# Antibody Fv changes against UPF0125 protein NB231_01014

The target was the gammaproteobacterial UPF0125 protein NB231_01014.

Target sequence: MDHEPDPICVEVAYATADEQIILSMQARSGITVAEAIRRSGIQQRFPEIDLARQKVGIFSRPAELTQRLRHKDRVEIYRPLLADPKEMRRRRAARTGAAGRASSARR

Starting Fv, numbered sequentially along each chain: VH: EVQLVESGGGLMRPGGSLKLSCAASGFTFKNYHMSWVRQTPEKRLEWVAYIFSDGKFAYYADTEKGRFTISRDNAKNTLYLQLSSLKIEDTAMYYCVRGPPSPEDQDYWGQGTSVTVSS VL: DIKMTQSPSSMYASLGERVTFTCKASQDIEDFLSWFQQRPGKSPKTLIYRADNLADGVPSRFSGSGSGQDYSLTISSLEYEDMGVYFCLQDYGETDTFGGGTKLELK

Here is the predicted structure of the unmutated complex.
Amino acid sequence: MDHEPDPICVEVAYATADEQIILSMQARSGITVAEAIRRSGIQQRFPEIDLARQKVGIFSRPAELTQRLRHKDRVEIYRPLLADPKEMRRRRAARTGAAGRASSARR
Amino acid sequence: EVQLVESGGGLMRPGGSLKLSCAASGFTFKNYHMSWVRQTPEKRLEWVAYIFSDGKFAYYADTEKGRFTISRDNAKNTLYLQLSSLKIEDTAMYYCVRGPPSPEDQDYWGQGTSVTVSS
Amino acid sequence: DIKMTQSPSSMYASLGERVTFTCKASQDIEDFLSWFQQRPGKSPKTLIYRADNLADGVPSRFSGSGSGQDYSLTISSLEYEDMGVYFCLQDYGETDTFGGGTKLELK
Repeated sequence: MDHEPDPICVEVAYATADEQIILSMQARSGITVAEAIRRSGIQQRFPEIDLARQKVGIFSRPAELTQRLRHKDRVEIYRPLLADPKEMRRRRAARTGAAGRASSARR
Repeated sequence: EVQLVESGGGLMRPGGSLKLSCAASGFTFKNYHMSWVRQTPEKRLEWVAYIFSDGKFAYYADTEKGRFTISRDNAKNTLYLQLSSLKIEDTAMYYCVRGPPSPEDQDYWGQGTSVTVSS
Repeated sequence: DIKMTQSPSSMYASLGERVTFTCKASQDIEDFLSWFQQRPGKSPKTLIYRADNLADGVPSRFSGSGSGQDYSLTISSLEYEDMGVYFCLQDYGETDTFGGGTKLELK
């Protein structure tokens, strides 16, 4: 009598200067950030993605590639860090809409 | 400014069908999960459905099983709720909601559109 | 379904008083709990998300606390504009459920 855990749904997002793509996918409970990125199809759309060099997050918070996802999580793949670290923090703050609350707490 | 404007409500008989719309502006619509929530005449809030940002997956309250369909058109910045097989207990104010809430964002609620189902 | 129980169903308080609302889940919801305010004649508005994070634009007199099955919303010093009904919501599972609400009235 085997019972499989119910599948979860997650999103994988990537943005370039010209466009942002968010792909949803169904996955097993316990899928990692890295597995979700590989299975989403986003790397086929954006061959420049290199997870050895690019940082990732869950809803604008840094995450490890081995971190497990929960239902409704959004994985975000950041472009390679080419700018000043202060610029990257500003970009994250501006993107969340709620960053005023989070940024205020960190400032 | 984030704005969510619901429309399409009305007076219906049991068994009828109705399609609700929500026009979104002031944010990048395609980047957000969207939801429908209703408030009954008794003032209770009931979640109805939500849909993922690209529209591929949707989830429904158990009470709706197979009667309602949530959908979105990201090119038109519009969220939809198709109501079918309406019952008197579906009488409510229907709200379009951006969300559910996330660690970095709050949800936003529209002003609602009224659906009344009566014999 | 995860049942959310709010108590009391109504309460009376004077301006400047500390007011606490409670919400109990039928199971552990791991802080996936939000609080909403509905002023008379208005749409609901988010106050708190993820148990204790203040939503953008919400006054600092509001705070959330709790974990597991037991959660609280506190207004440190009641103001006139705080009258209305307060709802909690869990979004831990596939289904979301609201509490029945607590009406706050001025003495």

Every structure and effect reported here was predicted computationally, not measured.

## Heavy-chain Ser102Ile; light-chain Asp91Glu and Gly93Trp

The first candidate carried isoleucine in place of heavy-chain Ser102, which rested against target Phe59. Glutamate and tryptophan replaced light-chain Asp91 and Gly93, both grazing target Lys72. It likely ranked far below its parent, the starting Fv. No reliable pose emerged, leaving the cause unresolved.

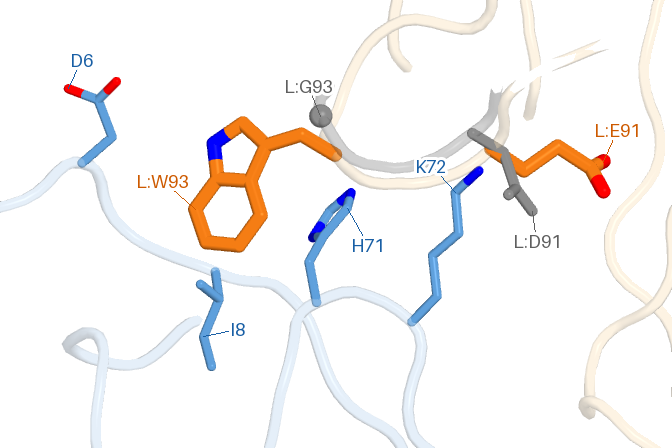
Light-chain Asp91Glu and Gly93Trp (old side chains gray, new orange) are shown with target His71 and Lys72 (blue). Here and below, any dashes link polar atoms that lie close in one sampled model; the description keeps to bonds found in a majority of the models.

## Heavy-chain His33Gln and Asp105Val

Glutamine replaced heavy-chain His33, which hydrogen-bonded to target Glu11, and valine replaced heavy-chain Asp105, which bonded to the target's Ala98 backbone. Binding was expected to fall sharply. The complex could not be modelled confidently, but a poorer partner for Glu11 may have contributed.

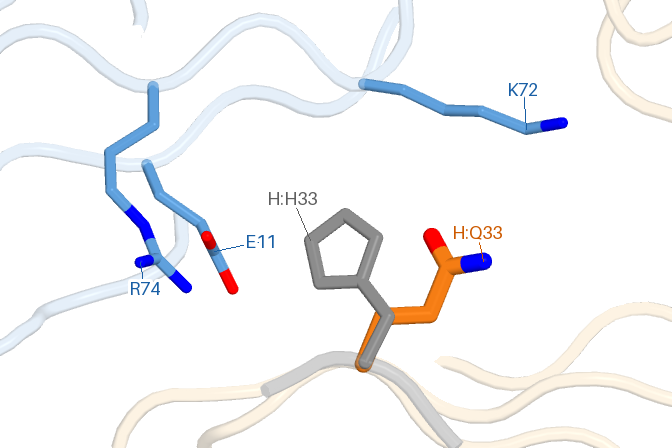
Heavy-chain His33Gln is overlaid on the parent's pose with target Glu11, Lys72 and Arg74.

## Heavy-chain Tyr59Phe and Asp105Phe; light-chain Tyr92Arg

Phenylalanine replaced both heavy-chain Tyr59, which lay against target Cys9 and His71, and heavy-chain Asp105, the partner of target Ala98. Arginine replaced light-chain Tyr92, which brushed target Arg70. The predicted hold tightened, and this candidate became the parent.

In a shifted pose, heavy-chain Phe59 kept the tyrosine's contacts, while Phe105 only grazed target Arg74 and light-chain Arg92 grazed target His71. These contacts did not explain the gain.

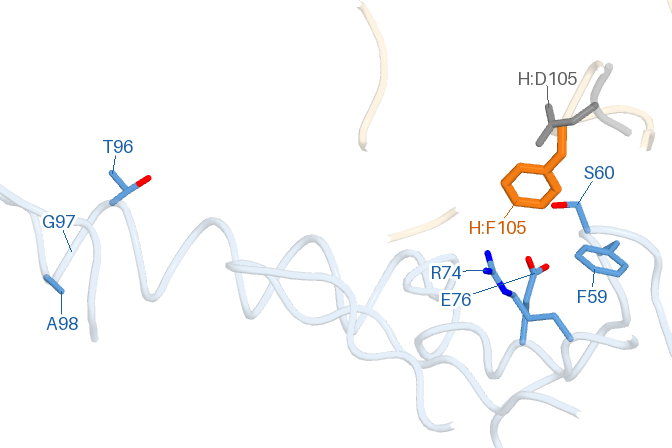
Heavy-chain Asp105Phe is shown with target Phe59, Arg74 and Ala98.

## Heavy-chain Asn31Lys, His33Arg and Phe57Gly

The heavy chain received lysine in place of Asn31, arginine in place of His33 and glycine in place of Phe57. Asn31 had contacted target Gln20, Ile22 and Arg74, His33 had bonded to target Glu11, and Phe57 had covered target Cys9 and Ser24 through Gln26. The candidate greatly underperformed the parent in predicted binding. Without a dependable pose, no single change could be blamed, although losing the aromatic ring was a plausible cost.

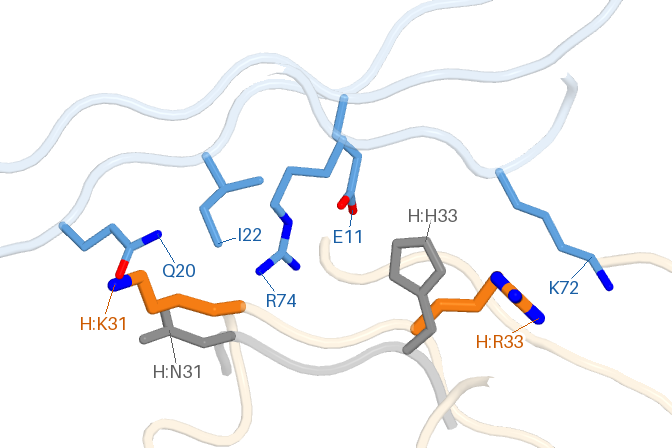
Heavy-chain Asn31Lys and His33Arg are overlaid on the parent's pose with target Glu11, Gln20 and Arg74.

## Heavy-chain Glu104Asp

With aspartate in place of heavy-chain Glu104, which skimmed target Ser60, the candidate likely ranked alongside the parent and was not adopted. The shorter acid made no stable contact, and a shift brought heavy-chain Pro101 against target Phe59. The glutamate apparently contributed little in this parent.

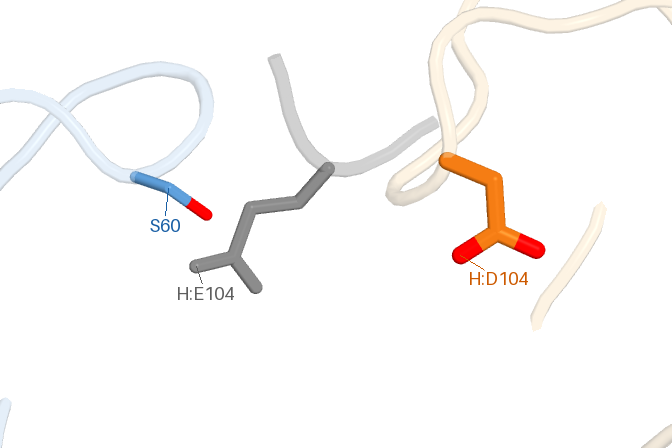
Heavy-chain Glu104Asp is shown with target Ser60.

## Light-chain Arg50Tyr and Asp96Gln

Tyrosine replaced light-chain Arg50, which sat near the similarly charged target Arg70, and glutamine replaced light-chain Asp96, which formed a salt bridge with target Lys72. Binding was expected to fall.

Tyr50 met target Arg61, but Gln96 scarcely reached Lys72, and the shifted heavy chain lost hydrogen bonds to the target backbone. These losses probably outweighed any relief of charge repulsion.

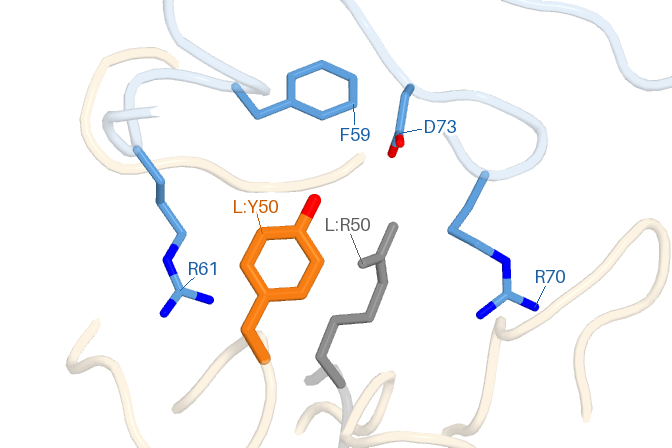
Light-chain Arg50Tyr is shown with target Arg61 and Arg70.

## Light-chain Glu94Lys

This candidate had lysine in place of light-chain Glu94, which lightly touched target His71. Its modelled hold was tighter, and it became the parent.

The pose adjusted, with Lys94 lying against His71 and hydrogen-bonding to the target's Pro7 backbone. Lysine can donate a hydrogen bond to a backbone carbonyl, as glutamate cannot, and its charge may also have suited nearby target Asp6.

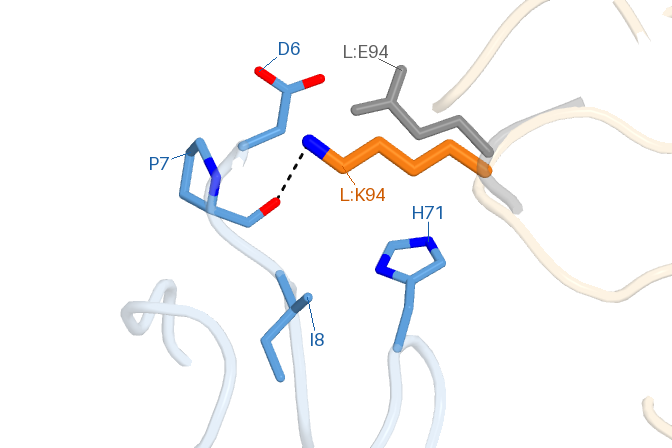
Light-chain Glu94Lys is shown with target Asp6, Pro7 and His71, the old binder overlaid on the new pose.

## Heavy-chain Phe59Tyr and Pro103Tyr; light-chain Arg92Tyr

Tyrosine returned in place of heavy-chain Phe59, which contacted target Cys9 and His71, and light-chain Arg92, which by then lacked a steady partner. It also replaced heavy-chain Pro103, which lay against target Arg61. The candidate outperformed the parent in predicted binding and was carried forward.

In the new pose, heavy-chain Tyr59 kept the same contacts and Tyr103 met target Phe59. Light-chain Tyr92 leaned on target Arg70 and bonded to it through its own backbone. Added aromatic packing plausibly helped, though no change was isolated.

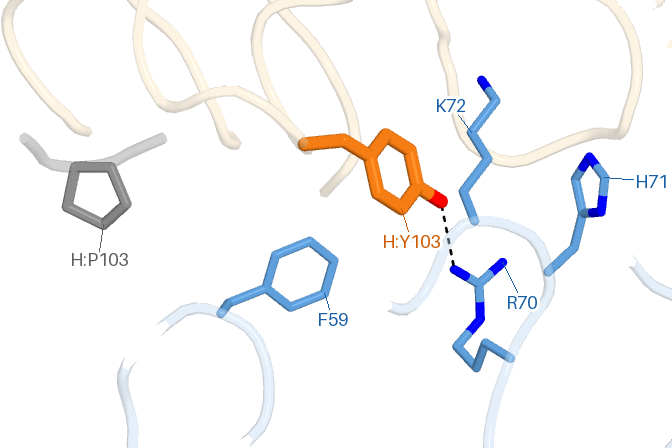
Heavy-chain Pro103Tyr is shown with target Phe59 and Lys72, the old binder overlaid on the new pose.

## Heavy-chain Tyr50Phe, Ser53Tyr and Asp54Trp

Phenylalanine, tyrosine and tryptophan replaced heavy-chain Tyr50, Ser53 and Asp54, respectively. Tyr50 had hydrogen-bonded to target His71, Ser53 to target Glu11 and Arg74, and Asp54 to target Ser24. The candidate likely ranked far below the parent. Its placement was uncertain, but removing polar groups and adding bulk may have disrupted this network.

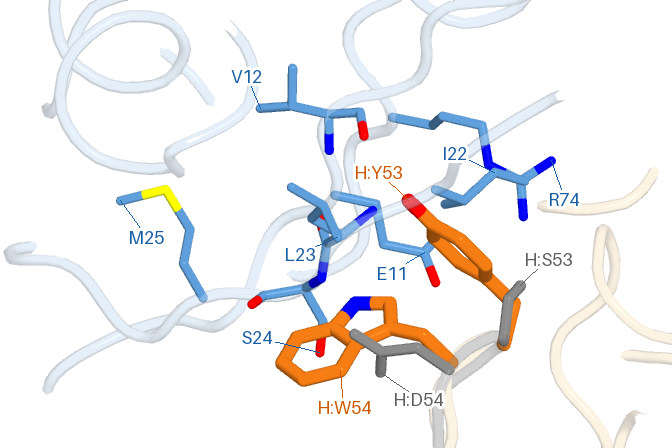
Heavy-chain Ser53Tyr and Asp54Trp are overlaid on the parent's pose with target Glu11, Ser24 and Arg74.

## Heavy-chain Tyr32Gly, Phe57Ser and Tyr59Leu

Glycine replaced heavy-chain Tyr32, which grazed target Arg74. Serine and leucine replaced heavy-chain Phe57 and Tyr59, which together covered target Cys9, Ser24 through Gln26, and His71. Binding was expected to drop steeply.

Gly32 made no lasting contact, Ser57 bonded to Ser24, and Leu59 retained only His71. Heavy-chain Tyr50 and Phe52 also lost contact with that histidine. The smaller side chains probably could not replace the aromatic cover over Cys9.

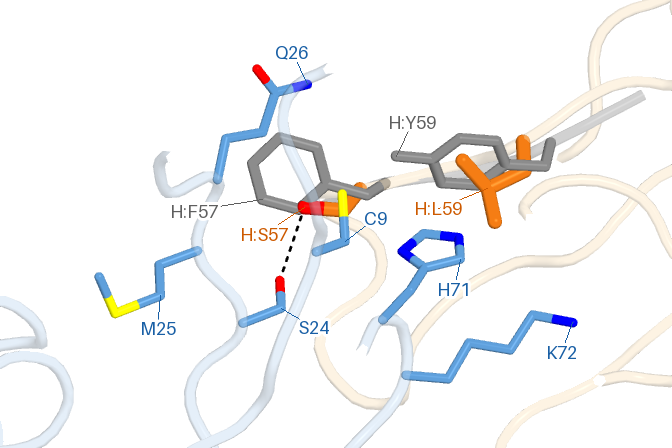
Heavy-chain Phe57Ser and Tyr59Leu are shown with target Cys9, Ser24 and His71.

## Heavy-chain Tyr59His

Histidine in place of heavy-chain Tyr59, which rested on target Cys9 and His71, loosened the predicted hold. His59 kept both partners, so its contacts offered no clear explanation. A smaller, more polar ring may have suited this patch less well than tyrosine or phenylalanine.

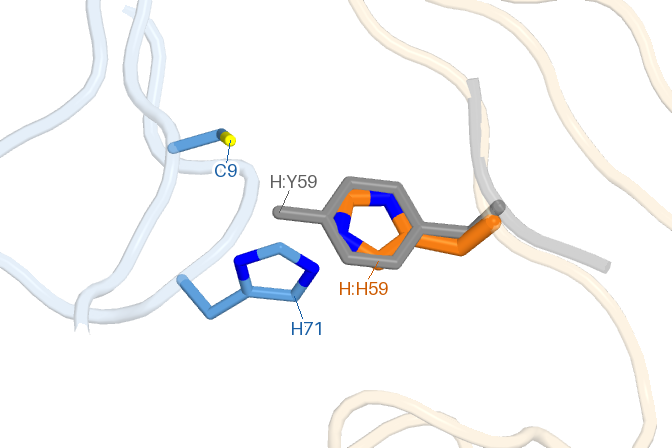
Heavy-chain Tyr59His is shown with target Cys9 and His71.

## Heavy-chain Phe57Glu

The only change was glutamate in place of heavy-chain Phe57, which spanned target Cys9, Ser24, Met25 and Gln26. The candidate was predicted to underperform the parent by a wide margin and yielded no trustworthy pose. This strand surface probably favored a broad nonpolar ring over a charge that is costly to bury.

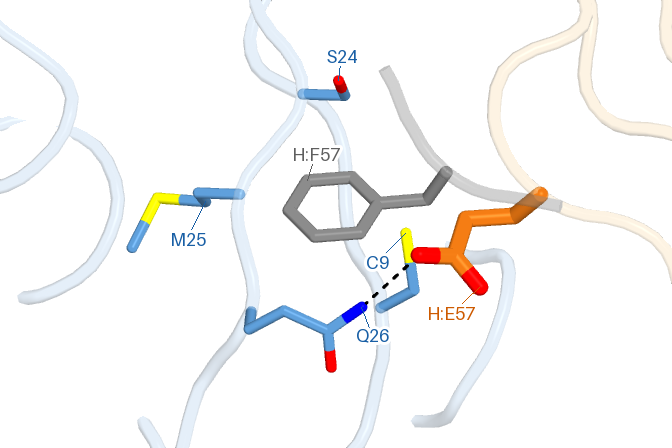
Heavy-chain Phe57Glu is shown with target Cys9, Ser24, Met25 and Gln26.

## Heavy-chain Asp54Leu

Leucine replaced heavy-chain Asp54, which hydrogen-bonded to the backbone and side chain of target Ser24. The candidate likely ranked below the parent. Leu54 settled against target Leu23, and the shifted pose broke the bond from heavy-chain Lys30 to the target's Gln20 backbone. Nonpolar contact apparently did not repay the lost hydrogen bonds.

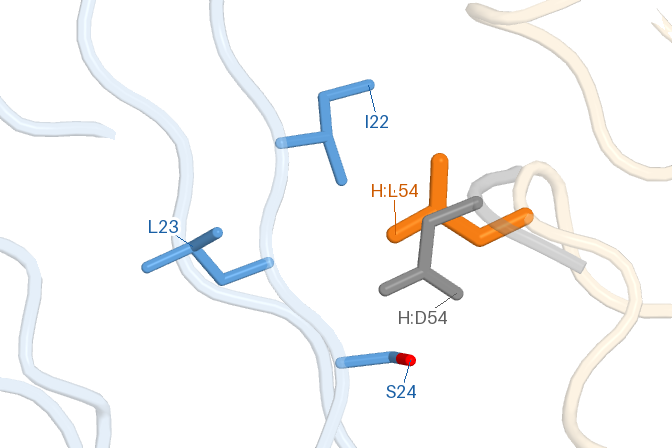
Heavy-chain Asp54Leu is shown with target Ile22, Leu23 and Ser24.

## Heavy-chain Asn31Leu, Asp54Phe and Phe105Ile

Leucine and phenylalanine replaced heavy-chain Asn31 and Asp54, hydrogen-bond partners of target Gln20 and Ser24, respectively. Isoleucine replaced heavy-chain Phe105, which had no stable contact. Binding was expected to fall substantially.

Leu31 and Phe54 both touched target Ile22, while Ile105 found no steady partner. The pose moved and the bonds to Gln20 and Ser24 disappeared, again suggesting a need for polar groups along this strand.

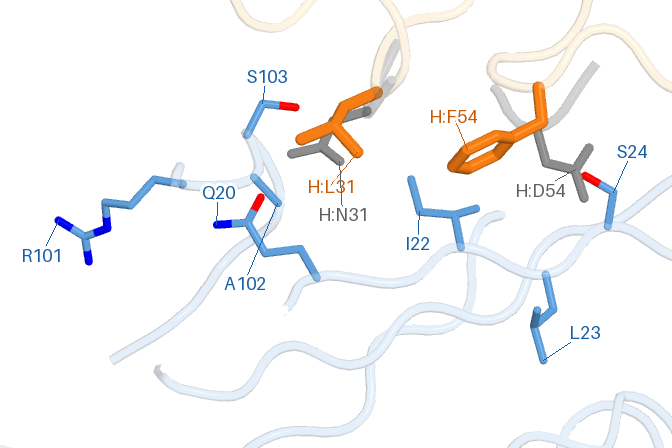
Heavy-chain Asn31Leu and Asp54Phe are shown with target Gln20, Ile22 and Ser24.

## Heavy-chain Asp54Asn, Tyr103Pro and Phe105Asp

Asparagine replaced heavy-chain Asp54, the partner of target Ser24. In the same chain, proline returned in place of Tyr103, which contacted target Phe59, and aspartate in place of the unengaged Phe105. The computed hold was much looser.

Asn54 kept the bond to the Ser24 side chain but not to its backbone. Pro103 still met Phe59, and Asp105 brushed target Arg95 and Thr96. Weaker anchoring in the shifted pose and the loss of both rings could each have contributed.

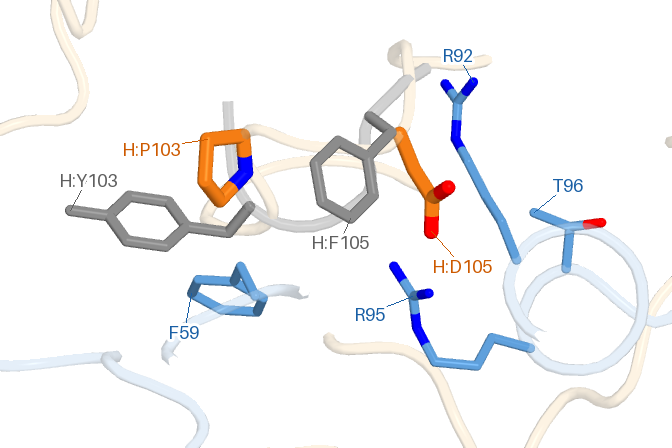
Heavy-chain Tyr103Pro and Phe105Asp are shown with target Phe59, Arg95 and Thr96, the old binder overlaid on the new pose.

## Heavy-chain His33Arg; light-chain Glu30Ser

Arginine replaced heavy-chain His33, which bonded to target Glu11 and touched target Lys72. Serine replaced light-chain Glu30, which skimmed target Arg70. The candidate outperformed the parent in predicted binding, and both changes were kept.

The pose shifted, and Arg33 formed a salt bridge with Glu11 and a hydrogen bond to the Lys72 backbone, despite lying near target Arg74. Ser30 had no steady contact. The salt bridge was a plausible, though not isolated, source of the gain. The earlier loss with Arg33 therefore probably reflected its accompanying changes or its different parent.

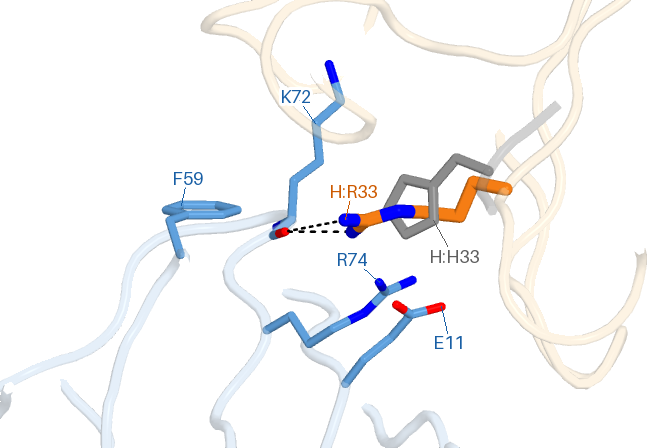
Heavy-chain His33Arg is shown with target Glu11, Lys72 and Arg74.

## Final design and target preferences

This last candidate was the best overall and was predicted to bind far better than the starting Fv. It differed from the start by heavy-chain Arg33, Tyr103 and Phe105 and light-chain Ser30 and Lys94.

Final sequence: VH: EVQLVESGGGLMRPGGSLKLSCAASGFTFKNYRMSWVRQTPEKRLEWVAYIFSDGKFAYYADTEKGRFTISRDNAKNTLYLQLSSLKIEDTAMYYCVRGPPSYEFQDYWGQGTSVTVSS VL: DIKMTQSPSSMYASLGERVTFTCKASQDISDFLSWFQQRPGKSPKTLIYRADNLADGVPSRFSGSGSGQDYSLTISSLEYEDMGVYFCLQDYGKTDTFGGGTKLELK

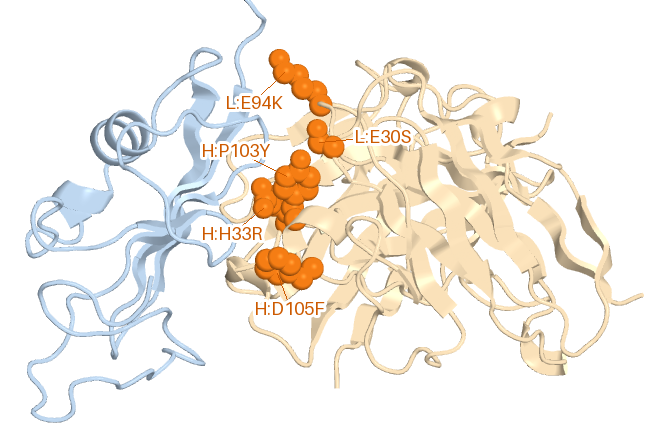
The final complex is shown with the target pale blue, the binder pale orange and the changed side chains as orange spheres.

The predictions favored aromatic heavy-chain residues at positions 52, 57 and 59 around target Cys9, with the clearest evidence for Phe57. Beside them, heavy-chain Tyr50, Ser53 and Asp54 supplied hydrogen bonds to target His71, Glu11 and Ser24, respectively, while heavy-chain Tyr103 and Phe105 covered target Phe59.

The favored charged residues each had a specific partner: heavy-chain Arg33 with target Glu11, light-chain Asp96 with target Lys72, and light-chain Lys94 with the target's Pro7 backbone. The predictions argued against small or charged residues at heavy-chain position 57, histidine at 59 and nonpolar residues at 54. Less directly, from combined changes, they also disfavored bulk at heavy-chain position 53 or light-chain position 93, and removal of the acid at light-chain position 96.